# Reshaping a nanobody against a Veg family protein

The nanobody covers a surface of a Bacillota Veg family protein made up of an early helix, a short helical turn near the C-terminus and the closing strand. Acidic side chains, histidines and hydrophobic residues lie side by side there.

Target: MGKSNITDIRQHLEGHVGNKVQISANKGRKRIVLQEGVLESTYPCVFMVRVKEDRGSYEHQVTYMYSDVLTEDVVIEFV

Starting binder: QVQLQESGGGLVQPGGSLRLSCAASGTSVRYIGMGWYRQAPGKERELVASILRNLPPNYAESVEGRFTISRDNVKNTLYLQMNSLKPEDTAMYYCRDWRSGSWGQGTQVTVSS

The two are predicted to dock like this:
Amino acid sequence: MGKSNITDIRQHLEGHVGNKVQISANKGRKRIVLQEGVLESTYPCVFMVRVKEDRGSYEHQVTYMYSDVLTEDVVIEFV
Amino acid sequence: QVQLQESGGGLVQPGGSLRLSCAASGTSVRYIGMGWYRQAPGKERELVASILRNLPPNYAESVEGRFTISRDNVKNTLYLQMNSLKPEDTAMYYCRDWRSGSWGQGTQVTVSS
């Protein structure tokens, strides 16, 4: 797997830090986890989304790998 | 299995416009990450514009406001509309599919008076 593909995804997401996103993550066995949050930060191999749970009373950070975006195990959409 | 074919390059005067096309097969432009890149003589290949799923496009600072990346899902084609062209935009232009890592063969853009 080429490192430049991951770098291109990271560069794209760096331009949209602070945007609200909806994330669909495939957890296997047809289990899809949907989360909504703010794209908070990008690192060399992963990015972080700040997610609000329980109608906004609880916030936490979720980490996603760029490689999972490449394989479509993680799907990012703007809201 | 992925094949990319660029077209639409040519010779144009400063201030002119060109529209590049990247016809794709073996992959879909609708839901993938793709980018347009360019390489001028003696320089490294650089990202010019990118599209990733339904996220807003990104552009290199040198082309922002002048170039527009888009796609046609019916024709399975990625486009780069280049307006207000400058001599500095002279380069071989390539499209790339991020999922496969495949490159097209390139199309030459020359901006000269």
């Amino acid at each position: 797997m080429g490192k430049s593909n991951i770098t291109d995804i990271r560069q794209h997401l760096e331009g949209h830090v602070g945007n609200k996103v909806q994330i669909s993550a495939n957890k296997g066995r047809k289990r899809i986890v949907l989360q909504e949050g703010v794209l908070e930060s990008t690192y060399p191999c992963v990015f972080m989304v700040r997610v609000k749970e329980d109608r906004g009373s609880y916030e936490h950070q979720v980490t996603y790998m760029y490689s999972d975006v490449l394989t479509e195990d993680v799907v990012i959409e703007f809201v | 299995q992925v094949q990319l074919q660029e077209s639409g390059g040519g010779l144009v005067q400063p201030g002119g416009s060109l529209r590049l096309s990247c016809a794709a097969s073996g992959t879909s432009v609708r839901y993938i990450g793709m980018g347009w890149y360019r390489q001028a003589p003696g320089k490294e290949r650089e990202l010019v514009a990118s599209i990733l799923r339904n996220l807003p496009p990104n552009y290199a600072e040198s082309v922002e406001g002048r170039f527009t990346i888009s796609r046609d899902n019916v024709k399975n084609t990625l486009y780069l509309q280049m307006n207000s062209l400058k001599p500095e935009d002279t380069a071989m232009y390539y499209c790339r599919d991020w999922r496969s890592g495949s490159w097209g063969q390139g199309t030459q853009v020359t901006v000269s008076s």

All structures and binding changes here are computed by a model that judges predicted interfaces; none is measured. Numbering is sequential along each chain, without an antibody scheme. Each step makes its swaps in the binder, starting from the running best.

## Step 1: S50V and L52F

Problem: In CDR2, S50 hydrogen-bonds to target H12, and L52 rests against the same histidine. What happens with valine and phenylalanine?

Solution: The modelled interface deteriorates sharply, leaving no reliable pose. Valine lacks serine's hydroxyl and phenylalanine adds bulk, so either could be responsible.

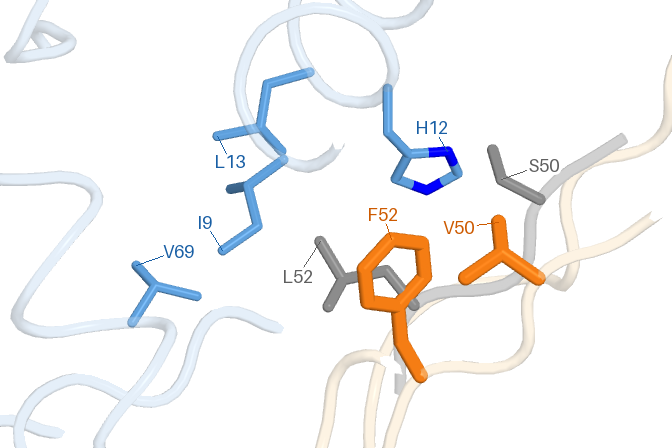
Binder swaps S50V and L52F near target I9, H12, L13 and V69, with old side chains gray, new ones orange and target residues blue. Only one of the repeated predictions is pictured each time, with dashes for its possible hydrogen bonds; the text goes by what most predictions agree on, which may be fewer bonds.

## Step 2: N54K and G101L

Problem: N54 lies against target E77, while G101 in CDR3 grazes target N5. How do lysine and leucine fare?

Solution: The pair underperforms in silico. Lysine might be expected to suit a glutamate, but the model cannot place this variant confidently, so the cause stays open.

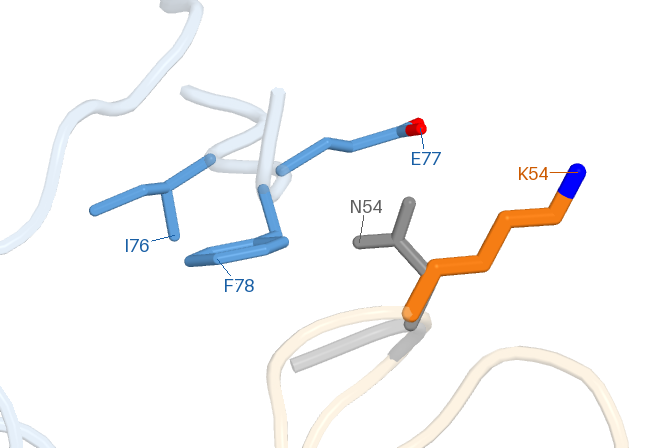
Binder swap N54K beside target I76, E77 and F78.

## Step 3: S28T and L55M

Problem: S28 in CDR1 has no lasting contact, and L55 sits on target I76, E77 and F78. What do threonine and methionine change?

Solution: The modelled interface improves greatly, and both swaps are carried forward. M55 keeps leucine's partners and adds target H16 and V21, while T28 stays out of contact. Binder N54 gains a backbone hydrogen bond with target F78, and binder R30 and I32 reach target E72, though binder R53 leaves target V75. Methionine's flexible reach is the likely cause, but it is not tested alone.

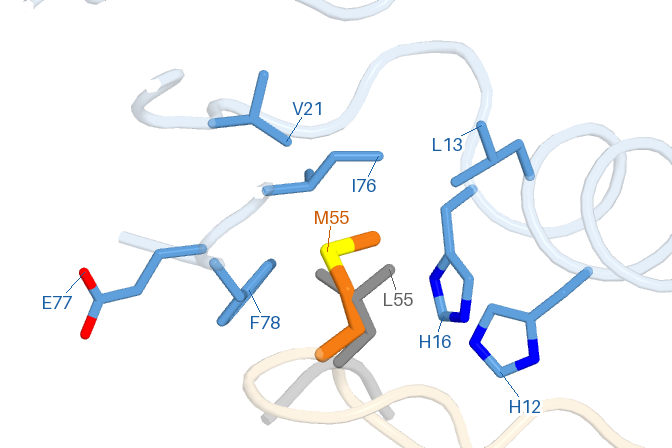
Binder swap L55M among target H12, L13, H16, V21, I76, E77 and F78.

## Step 4: P56Y and R96Q

Problem: P56 touches target H16 and F78, and its backbone hydrogen-bonds to target H12 and H16. R96 hydrogen-bonds to target S4 and salt-bridges to target D8. What follows with tyrosine and glutamine?

Solution: The variant underperforms badly in silico and has no dependable pose. Losing proline's rigidity, arginine's charge or both could explain it.

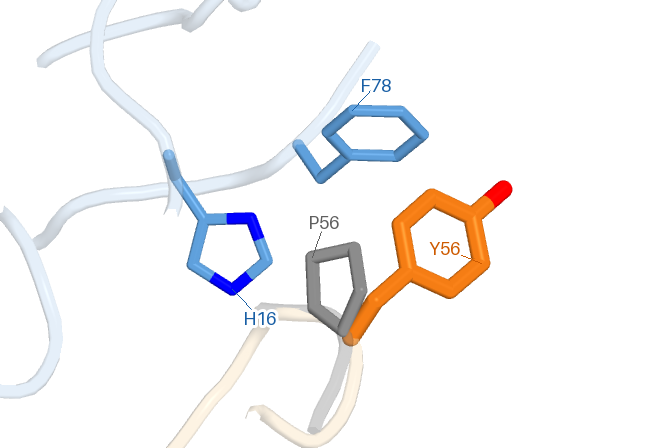
Binder swap P56Y, laid onto the earlier design's pose, by target H16 and F78.

## Step 5: Y31F and R53K

Problem: Y31 makes no steady contact, and R53 now only brushes target E72 and I76. Do phenylalanine and lysine make a difference?

Solution: Together they outperform the running best in silico, and both stay. K53 forms a salt bridge with target E72, binder L47 meets target Q11, and F31 remains off the interface. The charge pair plausibly helps, although the swaps are not separated.

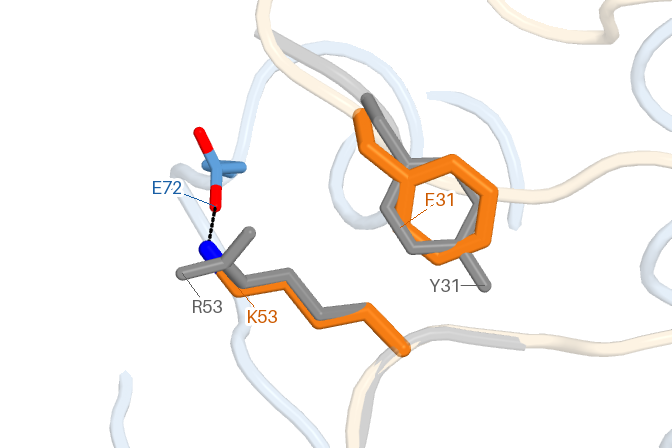
Binder swaps R53K and Y31F, with target E72.

## Step 6: R30I and S50Q

Problem: R30 salt-bridges to target E72, and S50 hydrogen-bonds to target H12. What comes of isoleucine and glutamine?

Solution: A steep deterioration of the modelled interface follows, with no trustworthy pose. Isoleucine removes a charge, and glutamine may be too long for serine's place. Together with step 1, this hints that position 50 needs a small polar group.

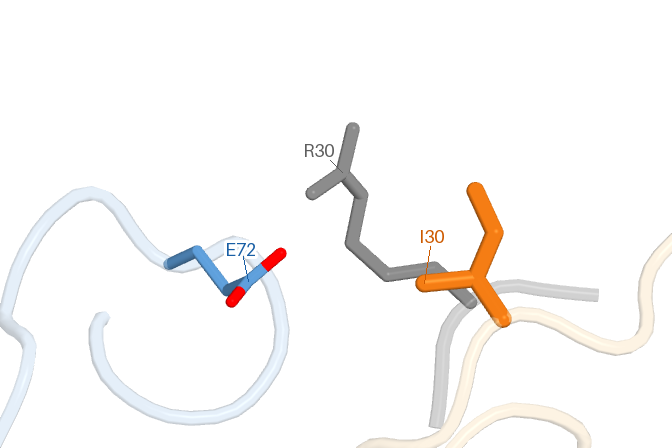
Binder swap R30I, laid onto the earlier design's pose, near target E72.

## Step 7: G101F

Problem: G101 hardly reaches target N5. What does an aromatic ring do here?

Solution: It underperforms in silico, despite a new contact with target M1. Chain ends are often mobile and may offer little support. Since the leucine variant in step 2 also fell behind, glycine's small size or flexibility may matter.

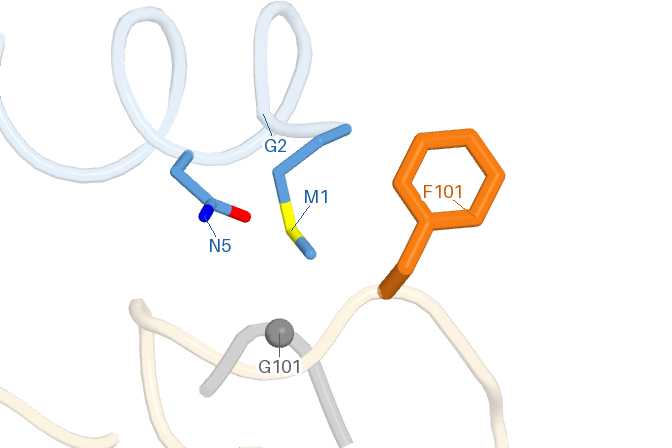
Binder swap G101F near target M1, G2 and N5.

## Step 8: L52R and N54A

Problem: L52 leans on target H12. N54 touches target E77 and shares a backbone hydrogen bond with target F78. How do arginine and alanine compare?

Solution: The modelled interface deteriorates severely, and the pose becomes uncertain. Arginine probably brings charge into hydrophobic surroundings, and trimming position 54 may add to the cost.

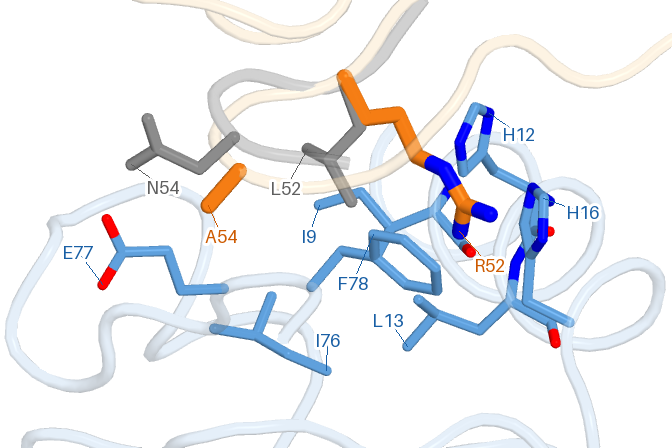
Binder swaps L52R and N54A, laid onto the earlier design's pose, with target I9, L13, H12, H16 and I76 to F78.

## Step 9: P56I and R99Y

Problem: P56 engages target H12, H16 and F78, while R99 skims target N5 and L70. What is the effect of isoleucine and tyrosine?

Solution: In silico, the pair underperforms by a wide margin. I56 still touches target H16 and F78 but loses the backbone hydrogen bond to H16; Y99 gains nothing. As in step 4, proline may be needed to shape the loop, though the lost arginine could also count.

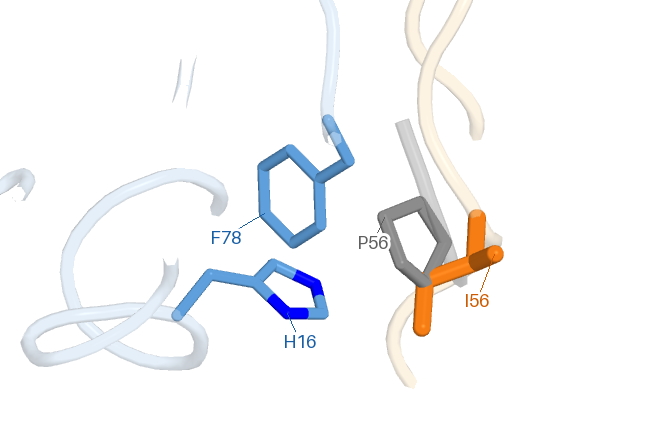
Binder swap P56I beside target H16 and F78.

## Step 10: I51Y

Problem: I51 has only a glancing contact with target H12. What happens when it becomes tyrosine?

Solution: The modelled interface improves, and Y51 joins the running best. The tyrosine itself still scarcely meets the target. However, binder L52 now reaches target I9 and L13, and binder Y37 settles against target D8, while binder N58 loses its hydrogen bond to target Q11's backbone. The benefit is probably indirect, through a shift in how CDR2 sits.

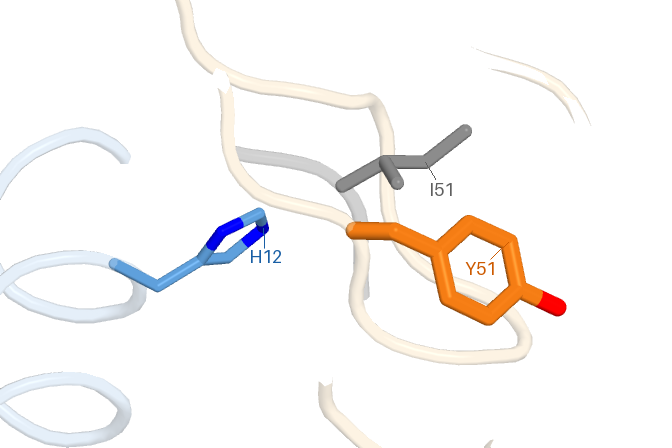
Binder swap I51Y near target H12.

## Step 11: R30Y and R96H

Problem: R30 salt-bridges to target E72; R96 does so to target D8 and also touches target N5. How do tyrosine and histidine behave?

Solution: This variant underperforms in silico. Y30 hydrogen-bonds to target E72, but H96 hardly reaches either of arginine's partners. Binder N58 also loses its hydrogen bonds to target H12 and H16. Histidine, shorter and mostly neutral, seems a poor match for the aspartate.

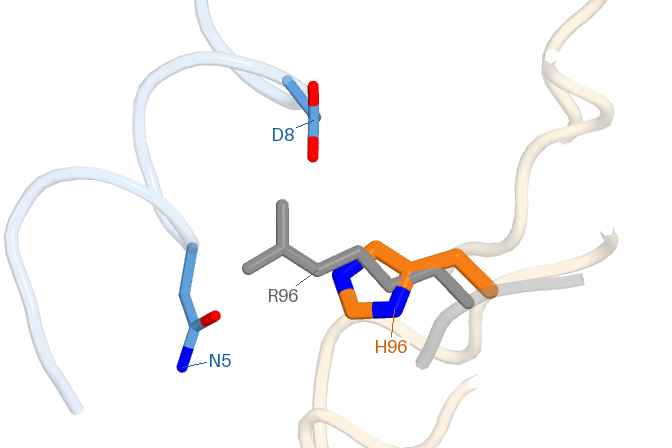
Binder swap R96H by target N5 and D8.

## Step 12: M55L and N58A

Problem: M55 spans target H16, I76, E77 and F78, and N58 hydrogen-bonds to target H16 and the backbone of target H12. What do leucine and alanine bring?

Solution: They bring a large deterioration in the modelled interface. L55 retains only target I76 and F78, A58 loses both hydrogen bonds, and binder N54's backbone bond to target F78 disappears. Binder P57 gains a backbone bond to target H16, apparently too little to compensate. This fits step 3, though alanine may share the blame.

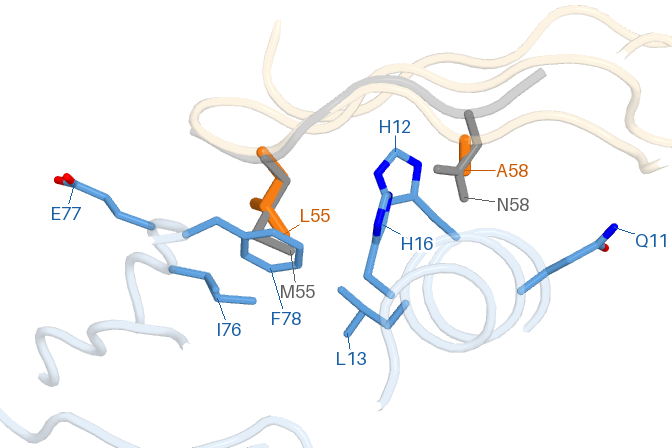
Binder swaps M55L and N58A near target Q11, H12, L13, H16 and I76 to F78.

## Step 13: I32W and N54D

Problem: I32 rests on target L70 and E72, and N54 lies along target E77 and F78. What results from tryptophan and aspartate?

Solution: The design underperforms heavily in silico. W32 adds target I9 and V69, but binder L52 loses target I9 and L13, and several hydrogen bonds rearrange. D54 keeps asparagine's contacts while placing a negative charge beside target E77. Crowding, repulsion or both are plausible.

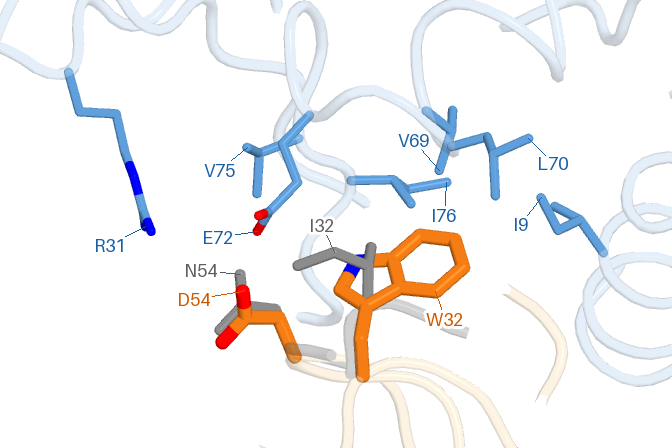
Binder swaps I32W and N54D, with target I9, R31, V69, L70, E72, V75 and I76.

## Step 14: G33Q and R96Y

Problem: G33 just brushes target L70, and R96 pairs with target D8. How does the interface respond to glutamine and tyrosine?

Solution: In the model, it deteriorates. Q33 hydrogen-bonds to target L70's backbone, Y96 to target N5, and binder R99 gains a salt bridge with target E72. Yet the bridge to target D8 is gone, and binder I32, Y37 and L52 each lose a contact. The new bonds apparently cannot offset these losses.

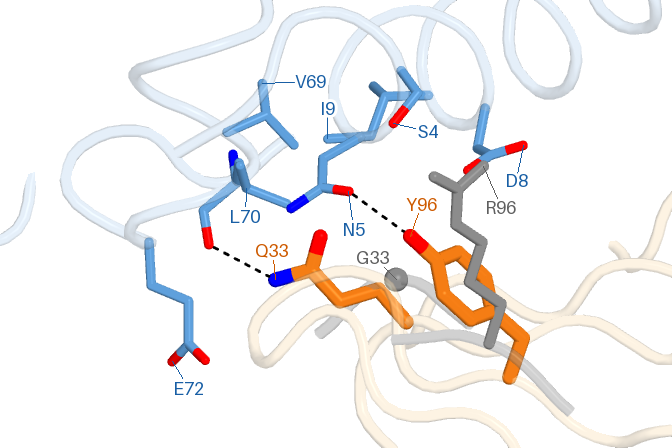
Binder swaps G33Q and R96Y near target S4, N5, D8, I9, V69, L70 and E72.

## Step 15: R30K and S100L

Problem: R30 pairs with target E72, while S100 grazes target K3. Do lysine and leucine alter anything?

Solution: The modelled interface holds about level, so the running best stands. Neither new residue makes a steady contact, suggesting that this salt bridge is dispensable, perhaps because binder K53 also serves target E72.

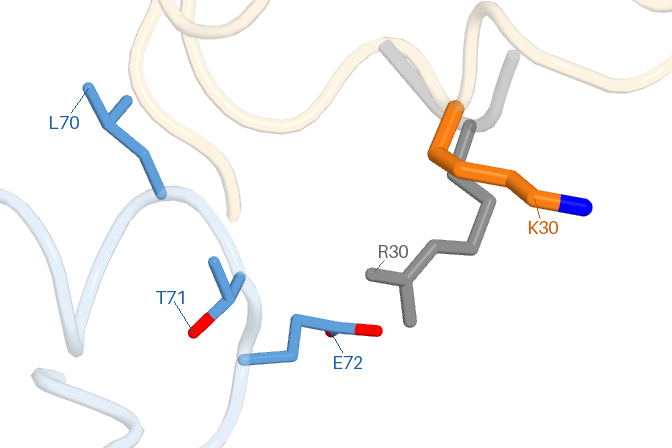
Binder swap R30K near target L70, T71 and E72.

## Step 16: L52F and S100A

Problem: L52 nestles against target I9, H12 and L13, and S100 has only a faint contact with target K3. What do phenylalanine and alanine do?

Solution: They underperform the running best in silico. F52 adds target V69 and I76, and A100 grazes target N5. However, binder W98 and R99 stop resting on target L70, although R99 gains a bond to its backbone, and binder Y37 loses its packing against target D8. The larger ring may displace its neighbours.

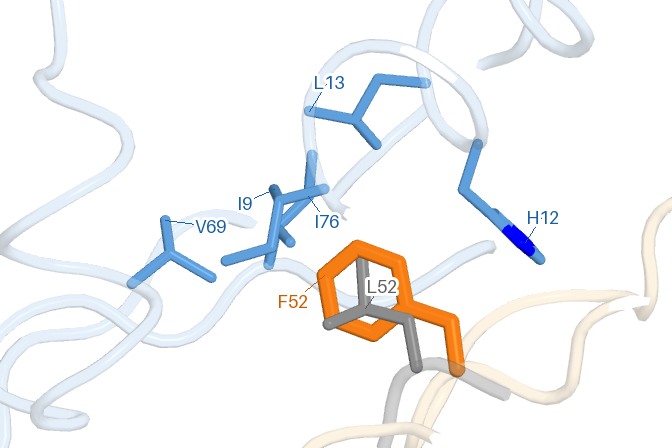
Binder swap L52F among target I9, H12, L13, V69 and I76.

## What this target wants

The overall best comes from step 10 and carries S28T, Y31F, I51Y, R53K and L55M. It far outperforms the start in silico, with a confidently predicted interface.

Final binder: QVQLQESGGGLVQPGGSLRLSCAASGTTVRFIGMGWYRQAPGKERELVASYLKNMPPNYAESVEGRFTISRDNVKNTLYLQMNSLKPEDTAMYYCRDWRSGSWGQGTQVTVSS

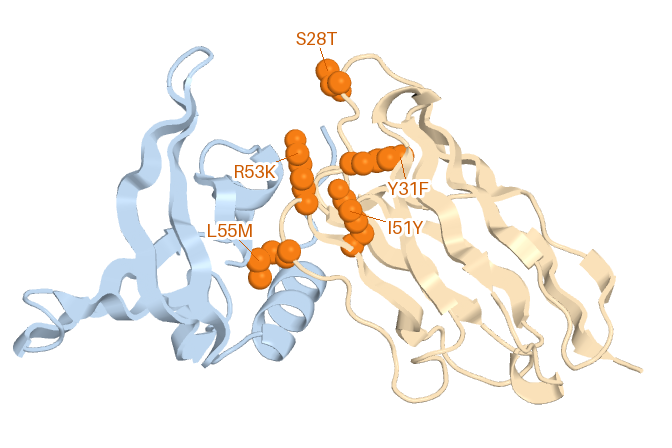
The whole final complex, target pale blue and binder pale orange, with side chains that differ from the start as orange spheres.

The predictions favor a CDR2 that fits both the target's helix and its closing strand. In the binder, that means leucine at 52 against target I9, H12 and L13, flexible methionine at 55 across target H16 and I76 to F78, and proline at 56. Neutral polar residues at 50, 54 and 58 supply hydrogen bonds, while tyrosine at 51 seems to help indirectly.

Positive charges suit the acidic sites: binder R96 for target D8 and binder K53 for target E72. Binder Y37 also bonds to target D8, and binder W98 covers target D8, I9, H12 and L70.

The predictions argue against extra bulk at binder positions 32, 52 and 101, charge at 52 or 54, and replacing S50, P56 or R96. Most of this evidence comes from paired swaps, so individual assignments remain tentative. Above all, avoid adding contacts at the expense of those that neighbouring residues already make.